Side-chain replacements in a minibinder against a Hyphomonadaceae toxin

The site on this toxin mixes small hydrophobic patches with charged and hydrogen-bonding groups, spread over helices, a strand and adjoining loops. The chemical problem is to cover the greasy parts while leaving the polar groups between them with suitable partners. The starting design is a helical minibinder of 90 residues.

Target sequence: MTSLRLTDDARRDLADIRAYTLGMHGRTQADRYMRVLREGLKTLRQHPAIGYPVEDIHPGYRCYQISFHRVFYKIFDDAIAVVAILHQSQLPESQFEERGFTDPNSPPEKDQT

Starting binder sequence: RSLLERLYDRAVRARPEDRPAYIDAFRLEANFRREMLRDFLASDEPSSEEARRQAREKLALINRRYANVDLIEAAPGASSEEIAALLPDQ

Modelled complex:
């Protein structure tokens, strides 16, 4: 069974989405929308190929849209790593640069204060 | 084209083995949008008659496409041509 794992950045994206929706639309709508996102991630886990390649953003990544958010993920042998969950209006390239996904051969930045 | 329209088109045109994924994705989005539209139409908050009319039209379209997706699910081995013949002209 394919597992789906969220990076720390993706988990923070979900928390931010909930906080924003709660502030703008209240608890009932926030709970409803987070359910939509969780069910959409379940669909992605069950059908990893449902998204499409986004090689022009970052090599090896795929994108799957759930309602107003785009899920960026990569498929490994038996797992899916979700690296970002961005609102459809956000520019994904800037987020990939901030999170260090622009060049897989670049040395990791260990301290970026 | 909206995300819901793209998912519908994929469900109609997908190979039989890919269809369940697009059906699941379409239903999730359709149900969410119907919930929002129904809440808007049931609200006591003031809104223009044009906005209410557009919401009813959107809801009616989603309901028709949902019914078509139910027909697609009922024919799990059908080719895309057979699916197209099964659906009403919409």
């Amino acid at each position: 069974m394919t597992s789906l794992r969220l990076t720390d950045d993706a988990r923070r994206d979900l928390a931010d989405i909930r906080a924003y929706t709660l502030g703008m639309h209240g608890r009932t709508q926030a709970d409803r929308y987070m359910r939509v996102l969780r069910e959409g991630l379940k669909t992605l886990r069950q059908h990893p190929a449902i998204g499409y390649p986004v090689e022009d953003i970052h090599p090896g990544y795929r994108c799957y849209q759930i309602s107003f958010h785009r899920v960026f993920y990569k498929i490994f042998d038996d797992a899916i790593a979700v690296v970002a969950i961005l609102h459809q209006s956000q520019l994904p390239e800037s987020q990939f640069e901030e999170r260090g996904f622009t060049d897989p051969n670049s040395p990791p930045e260990k301290d970026q204060t | 084209r909206s995300l819901l329209e793209r998912l519908y088109d994929r469900a109609v045109r997908a190979r039989p083995e890919d269809r369940p994924a697009y059906i699941d994705a379409f239903r999730l989005e359709a149900n969410f949008r119907r919930e929002m539209l129904r809440d808007f139409l049931a609200s006591d908050e003031p809104s223009s008659e044009e906005a209410r009319r557009q919401a009813r039209e959107k809801l009616a379209l989603i309901n028709r496409r949902y019914a078509n997706v139910d027909l697609i699910e009922a024919a799990p081995g059908a080719s895309s041509e057979e699916i197209a013949a099964l659906l009403p002209d919409q």

All structures and all effects on binding described here are computed by a structure prediction model, and none is measured.

At the start, the binder's first helix lays Leu3 against target Gln65 and Ser67, and its Arg6 hydrogen bonds to that glutamine. The second helix supplies the other contacts. Binder Ala21 and Tyr22 meet target Ile50, the alanine also touching His47. Binder Leu28 rests on target Val36 and Glu39, binder Glu29 on target Ser67, and binder Phe32 on target Arg32, Tyr33, Val36, Ser67 and Phe68. Binder Glu35 and Asp39 both form salt bridges with target Arg32.

Every replacement is in the binder. Each variant is made from, and compared with, the parent sequence, meaning the best design up to that point.

1. If Leu28Trp is tested, it is expected to come out far behind the parent sequence. Leu28, on the second helix, lies against target Val36 and Glu39, and with tryptophan there the model cannot place the binder reliably. Leucine can cover a valine and the aliphatic stem of a glutamate without taking much room, whereas the broad, rigid indole probably does not fit between the helices. Leucine stays.

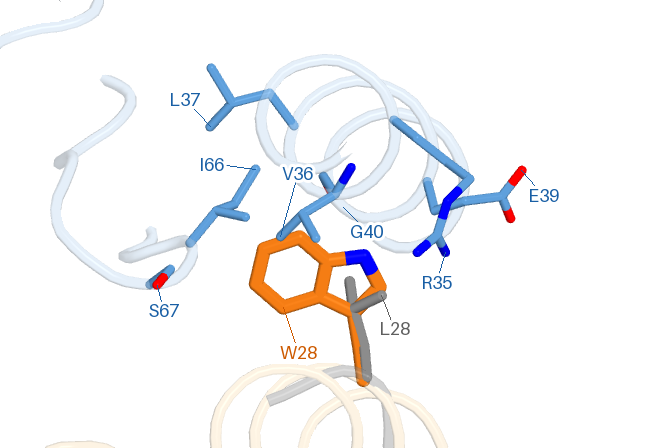
Leu28Trp, overlaid on the parent's pose near target Val36 and Glu39, with the old side chain in gray, the new one in orange and target residues in blue. Each close-up shows one of several predicted models, with close polar atoms joined by dashes; the text counts only contacts that most of the models share.

2. The predicted change in binding for Arg10Gln with Phe32Tyr is an increase. Binder position 10 has no lasting contact with the target as either residue. At position 32, the tyrosine ring still covers target Arg32, Tyr33 and Val36, gives up Ser67 and Phe68, and gains a hydrogen bond to target Gln29. An aromatic ring with a polar tip plausibly suits a hydrophobic patch with a polar rim, although this variant alone cannot divide the credit between the replacements. Both enter the parent sequence.

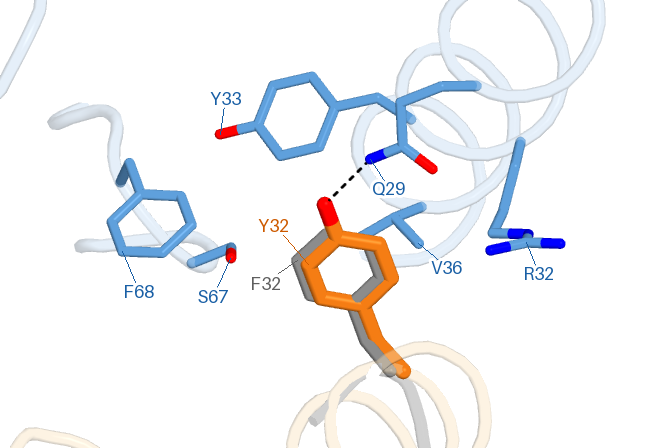
Phe32Tyr among target Gln29, Arg32, Tyr33, Val36, Ser67 and Phe68.

3. Modelling Asp24Asn with Asp39Trp suggests much poorer binding to the target. In the parent, binder Asp24 only grazes target Thr43, Gln46 and His47, while binder Asp39 pairs with target Arg32. The variant has no dependable bound arrangement. Two negative charges go at once, and exchanging a salt bridge for a bulky neutral ring seems the likelier cause, but the effects are not separated. Neither replacement is kept.

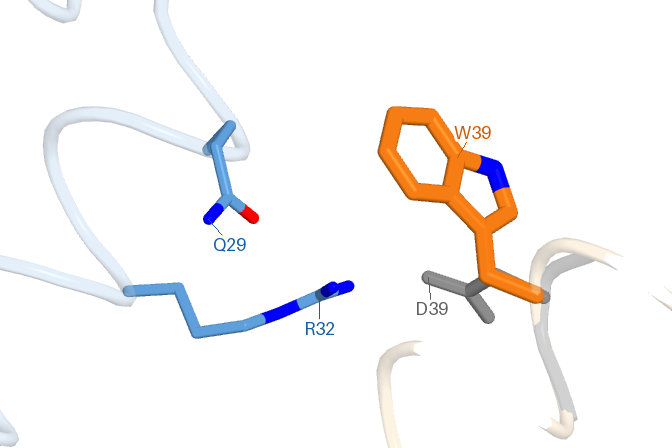
Asp39Trp, overlaid on the parent's pose, with target Gln29 and Arg32.

4. In the presence of Arg6Trp and Glu35Asp, predicted binding appears greatly diminished. Binder Arg6 had hydrogen bonded to target Gln65 and binder Glu35 had paired with target Arg32; now no convincing complex emerges. Tryptophan lacks the reach and multiple donors of arginine, and aspartate keeps the charge of glutamate but holds it one carbon closer to the helix. Either could break a polar link, so the loss cannot be assigned. The parent sequence is unchanged.

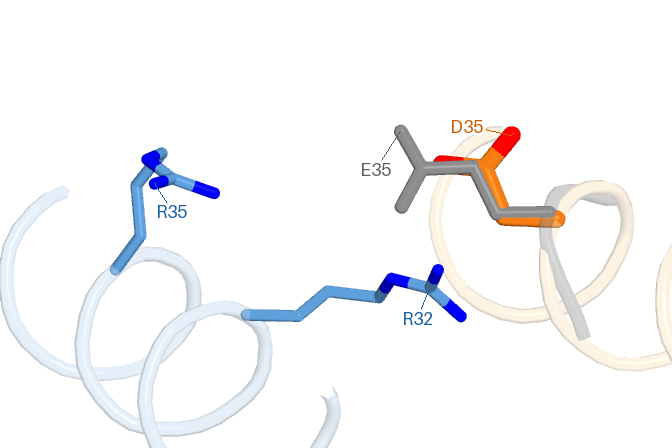
Glu35Asp beside target Arg32 and Arg35.

5. Glu29Ser should, by prediction, fall far behind the parent sequence. In the current parent, binder Glu29 both leans on the loop residue Ser67 of the target and hydrogen bonds to it. With serine in its place, the binder's position becomes uncertain. Serine can also hydrogen bond, but it is uncharged and probably too short to span this gap. Glutamate is retained.

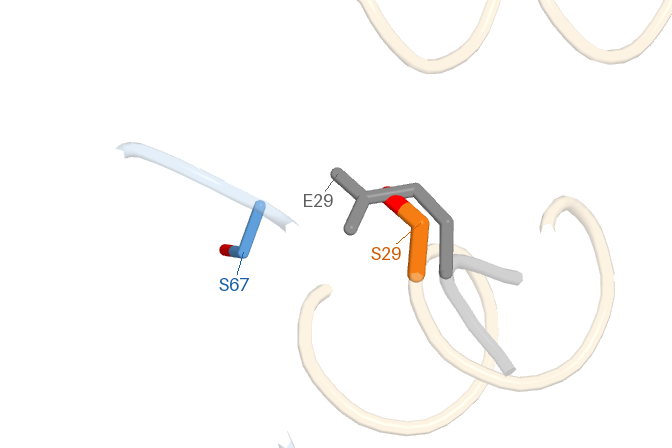
Glu29Ser opposite target Ser67.

6. For Ala21Asp, the computed change in binding is a large decrease. The methyl group of binder Ala21, on the second helix, sits against target His47 and Ile50, and the aspartate variant yields no trustworthy pose. A likely explanation is that a larger, charged group is pushed against the isoleucine, where it would lose water without finding a good partner. The replacement is dropped.

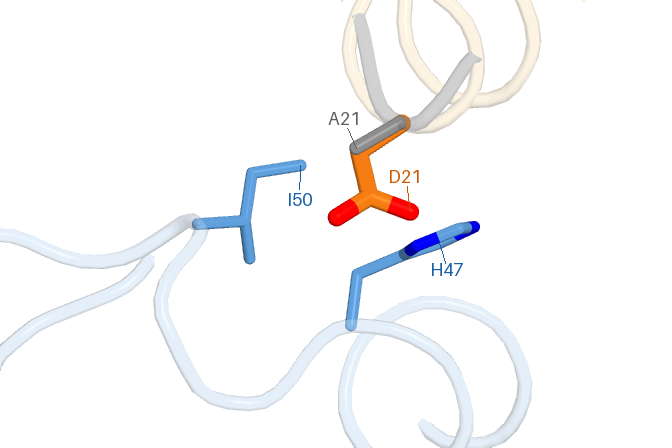
Ala21Asp, overlaid on the parent's pose, next to target His47 and Ile50.

7. The calculation for Leu3Ile suggests poorer binding to the target. Binder Leu3 sits firmly on target Gln65 and Ser67, whereas isoleucine only brushes them, and the hydrogen bond from binder Arg6 to Gln65 disappears too. The two side chains are isomers, so shape appears to matter more than greasiness here: branching next to the backbone may leave less of the side chain within reach of the target. Leucine remains.

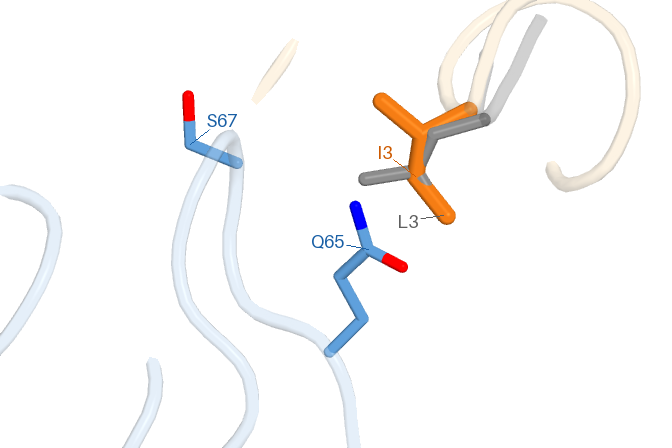
Leu3Ile with target Gln65 and Ser67.

8. With Leu71Arg present, modelled binding appears enhanced. Position 71 is on the binder's third helix, and neither leucine nor arginine makes a persistent contact with the target, so the contacts do not explain the gain. An indirect effect through the binder's fold or overall charge is possible but unproven. Arg71 joins the parent sequence.

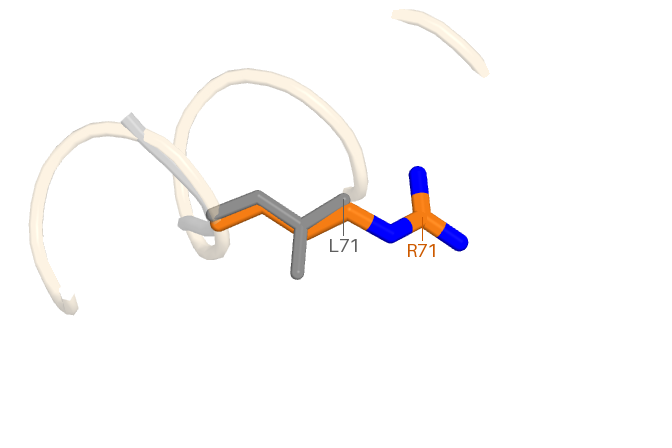
Leu71Arg, with no target residue near enough to be drawn.

9. If Leu3Arg and Leu28Phe are tested together, they are predicted to finish far behind the parent sequence. The two binder leucines had covered separate patches, Leu3 at target Gln65 and Ser67 and Leu28 at target Val36 and Glu39, and without them the model finds no settled complex. A long cation at one and a flat ring at the other may each fit poorly. This agrees with the earlier sensitivity of both positions, without showing which matters more. Both leucines stay.

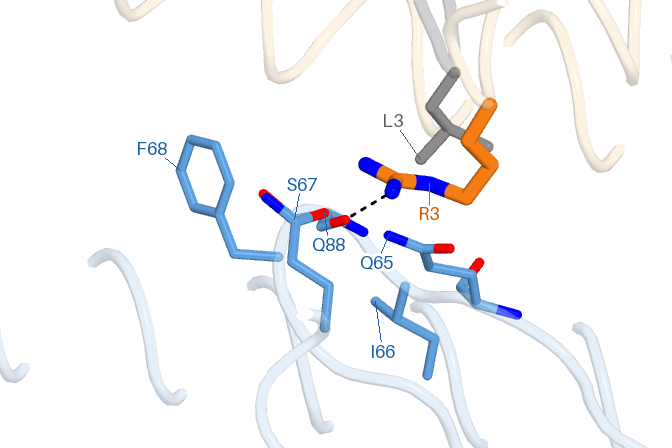
Leu3Arg near target Gln65, Ile66, Ser67 and Phe68.

10. The expected change in binding for Asp39Glu is essentially none. Either acid at binder position 39 forms the salt bridge with target Arg32. The long, flexible arginine can presumably adjust to one extra methylene in its partner. With nothing gained, the parent sequence keeps aspartate.

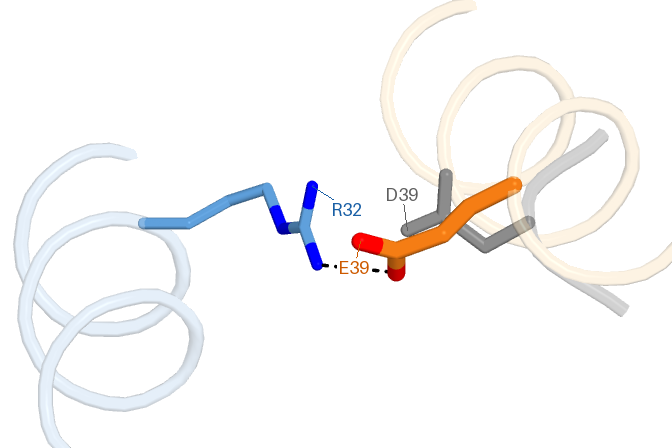
Asp39Glu facing target Arg32.

11. Evaluating Ala21Gly suggests better binding to the target in the model. Alanine had pressed on target His47 and Ile50, while glycine only skims these two and Thr43. Fewer contacts would not normally help, and glycine usually costs some helix stability. Taken with the aspartate result, however, the gain suggests that space is tight here and that removing the methyl lets the helix settle more comfortably. Gly21 is carried forward.

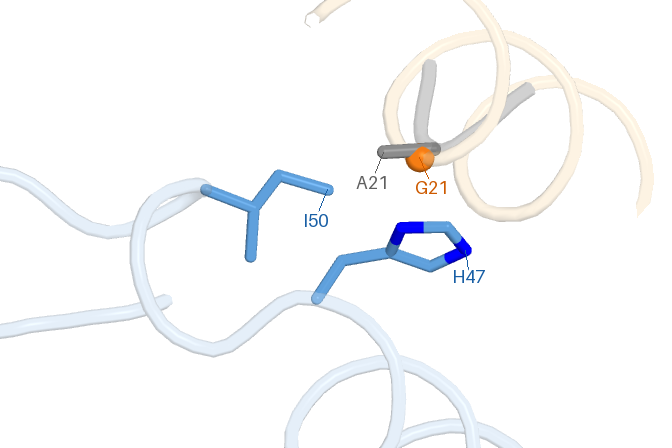
Ala21Gly beside target His47 and Ile50.

12. In the presence of Asp39Glu, now on the parent containing Gly21, predicted binding appears about the same. The salt bridge to target Arg32 again survives the longer side chain. Agreement on two backgrounds supports the view that charge matters more than exact length at this binder position. Aspartate is again left in place.

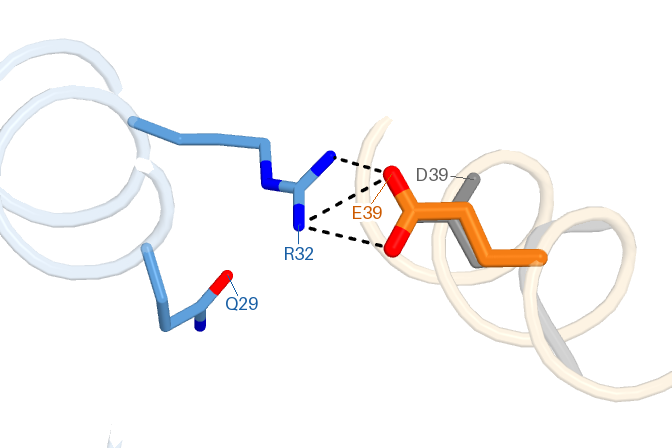
Asp39Glu with target Gln29 and Arg32.

13. If Glu29Leu is tested, the prediction is that it will trail the parent sequence by a wide margin. Leucine still lies against target Ser67 but cannot make the hydrogen bond that binder Glu29 provides. Filling the space is apparently not enough, and a hydrocarbon may leave the serine hydroxyl covered but unpartnered. The replacement is not adopted.

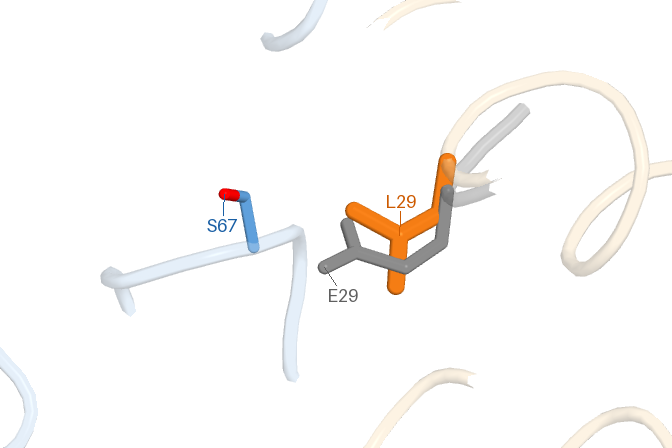
Glu29Leu against target Ser67.

14. The modelled change in binding for Glu29Met with Asp39Glu is a large decrease. Binder Met29 touches target Ile66 as well as Ser67, but the hydrogen bond to the serine is gone, and binder Leu28 loses contact with target Val36. Binder Glu39 keeps the salt bridge to target Arg32, and binder Asp24 gains a hydrogen bond to target His47. Since Asp39Glu alone makes little difference on this parent, methionine is the probable cause, offering length without a strong acceptor. Neither is carried forward.

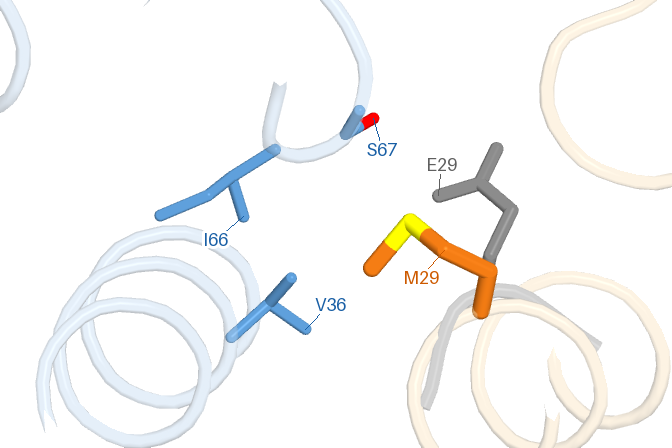
Glu29Met near target Val36, Ile66 and Ser67.

15. Modelling the reversion Tyr32Phe suggests poorer binding to the target. Phenylalanine keeps target Tyr33 and Val36 and regains Ser67 and Phe68, but leaves target Arg32. Elsewhere, binder Glu29 stops packing against Ser67, while binder Asp24 hydrogen bonds to target His47 and binder Ala25 meets target Tyr64. This isolates the hydroxyl as useful. The hydrogen bond to target Gln29 is not a steady feature of this parent, so the benefit may lie in how the ring is seated. Tyrosine stays.

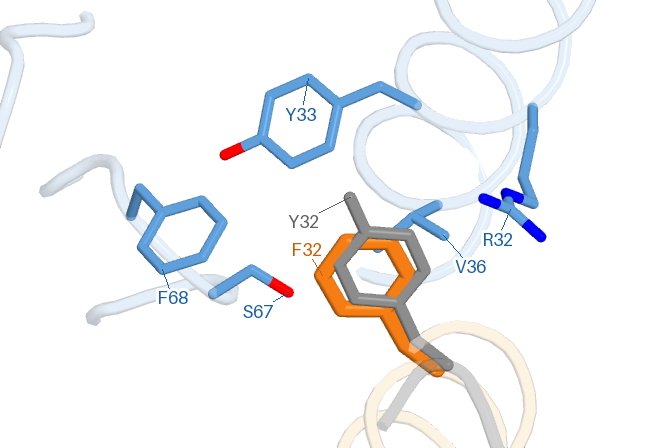
Tyr32Phe among target Arg32, Tyr33, Val36, Ser67 and Phe68.

16. With Leu28Phe and Glu29Ser present, computed binding appears sharply diminished. These binder neighbours had covered target Val36 and Glu39 and hydrogen bonded to target Ser67, respectively, and the variant cannot be docked with any certainty. Glu29Ser alone had the same effect on an earlier parent and could account for the loss, so little is learned about phenylalanine itself. The parent sequence stands.

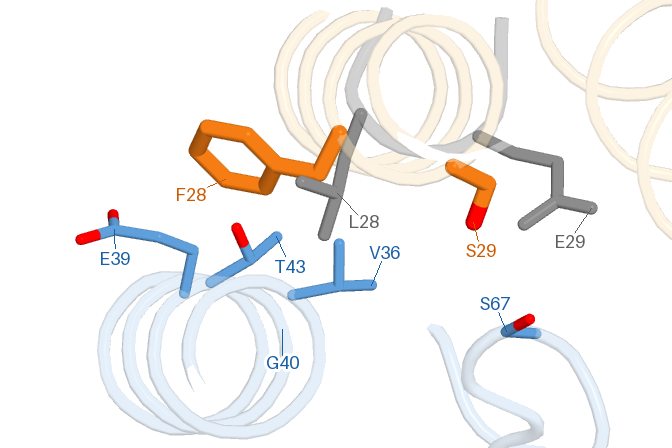
Leu28Phe and Glu29Ser with target Val36, Glu39, Gly40, Thr43 and Ser67.

17. Tyr32Glu is expected to come out far behind the parent sequence. The new glutamate forms a salt bridge with target Arg32, but the ring's packing on that arginine, Tyr33 and Val36 is lost. Binder Glu29 also gives up its packing on target Ser67 and shifts its hydrogen bond to that residue's backbone, while binder Ala25 meets target Tyr64. The arginine already has acidic partners in the parent, and another seems poor compensation for uncovering the hydrophobic patch. Tyrosine is kept.

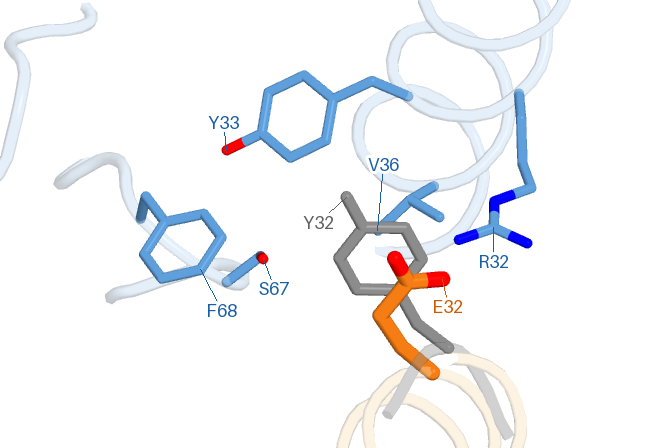
Tyr32Glu with target Arg32, Tyr33, Val36, Ser67 and Phe68.

The best design overall is variant 11, which carries Arg10Gln, Ala21Gly, Phe32Tyr and Leu71Arg. It is predicted to bind far better than the starting design, and its interface is modelled with confidence.

Final binder sequence: RSLLERLYDQAVRARPEDRPGYIDAFRLEANYRREMLRDFLASDEPSSEEARRQAREKLALINRRYANVDRIEAAPGASSEEIAALLPDQ

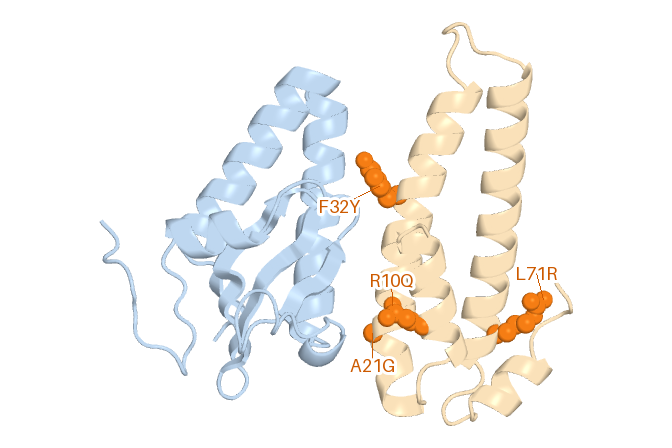
The whole final complex, with the target in pale blue, the binder in pale orange and side chains that differ from the start as orange spheres.

For this target, the predictions favor a binder whose second helix covers the patch around target Tyr33 and Val36 and supplies polar partners on either side. Binder position 32 does best with an aromatic ring, tyrosine ahead of phenylalanine, and poorly with an acid. Leucine suits position 28, where tryptophan is disfavored and phenylalanine appears only in unfavorable pairs. Position 29 calls for glutamate to hydrogen bond with target Ser67, a role that serine, leucine and methionine do not fill. Acids at binder positions 35 and 39 engage target Arg32; either length serves at 39, while shortening 35 is never examined alone.

At the edges, the predictions favor leucine over isoleucine at binder position 3, with Arg6 alongside to hydrogen bond to target Gln65. Near target Ile50, binder Tyr22 provides packing, though it is never varied, and position 21 is best kept minimal and uncharged. Arg71 is favored for reasons the interface does not reveal, and Gln10 has no demonstrated effect of its own. The changes to avoid are added bulk where the chains lie close, charge against hydrophobic surface, and the exchange of a hydrogen-bonding partner for packing alone.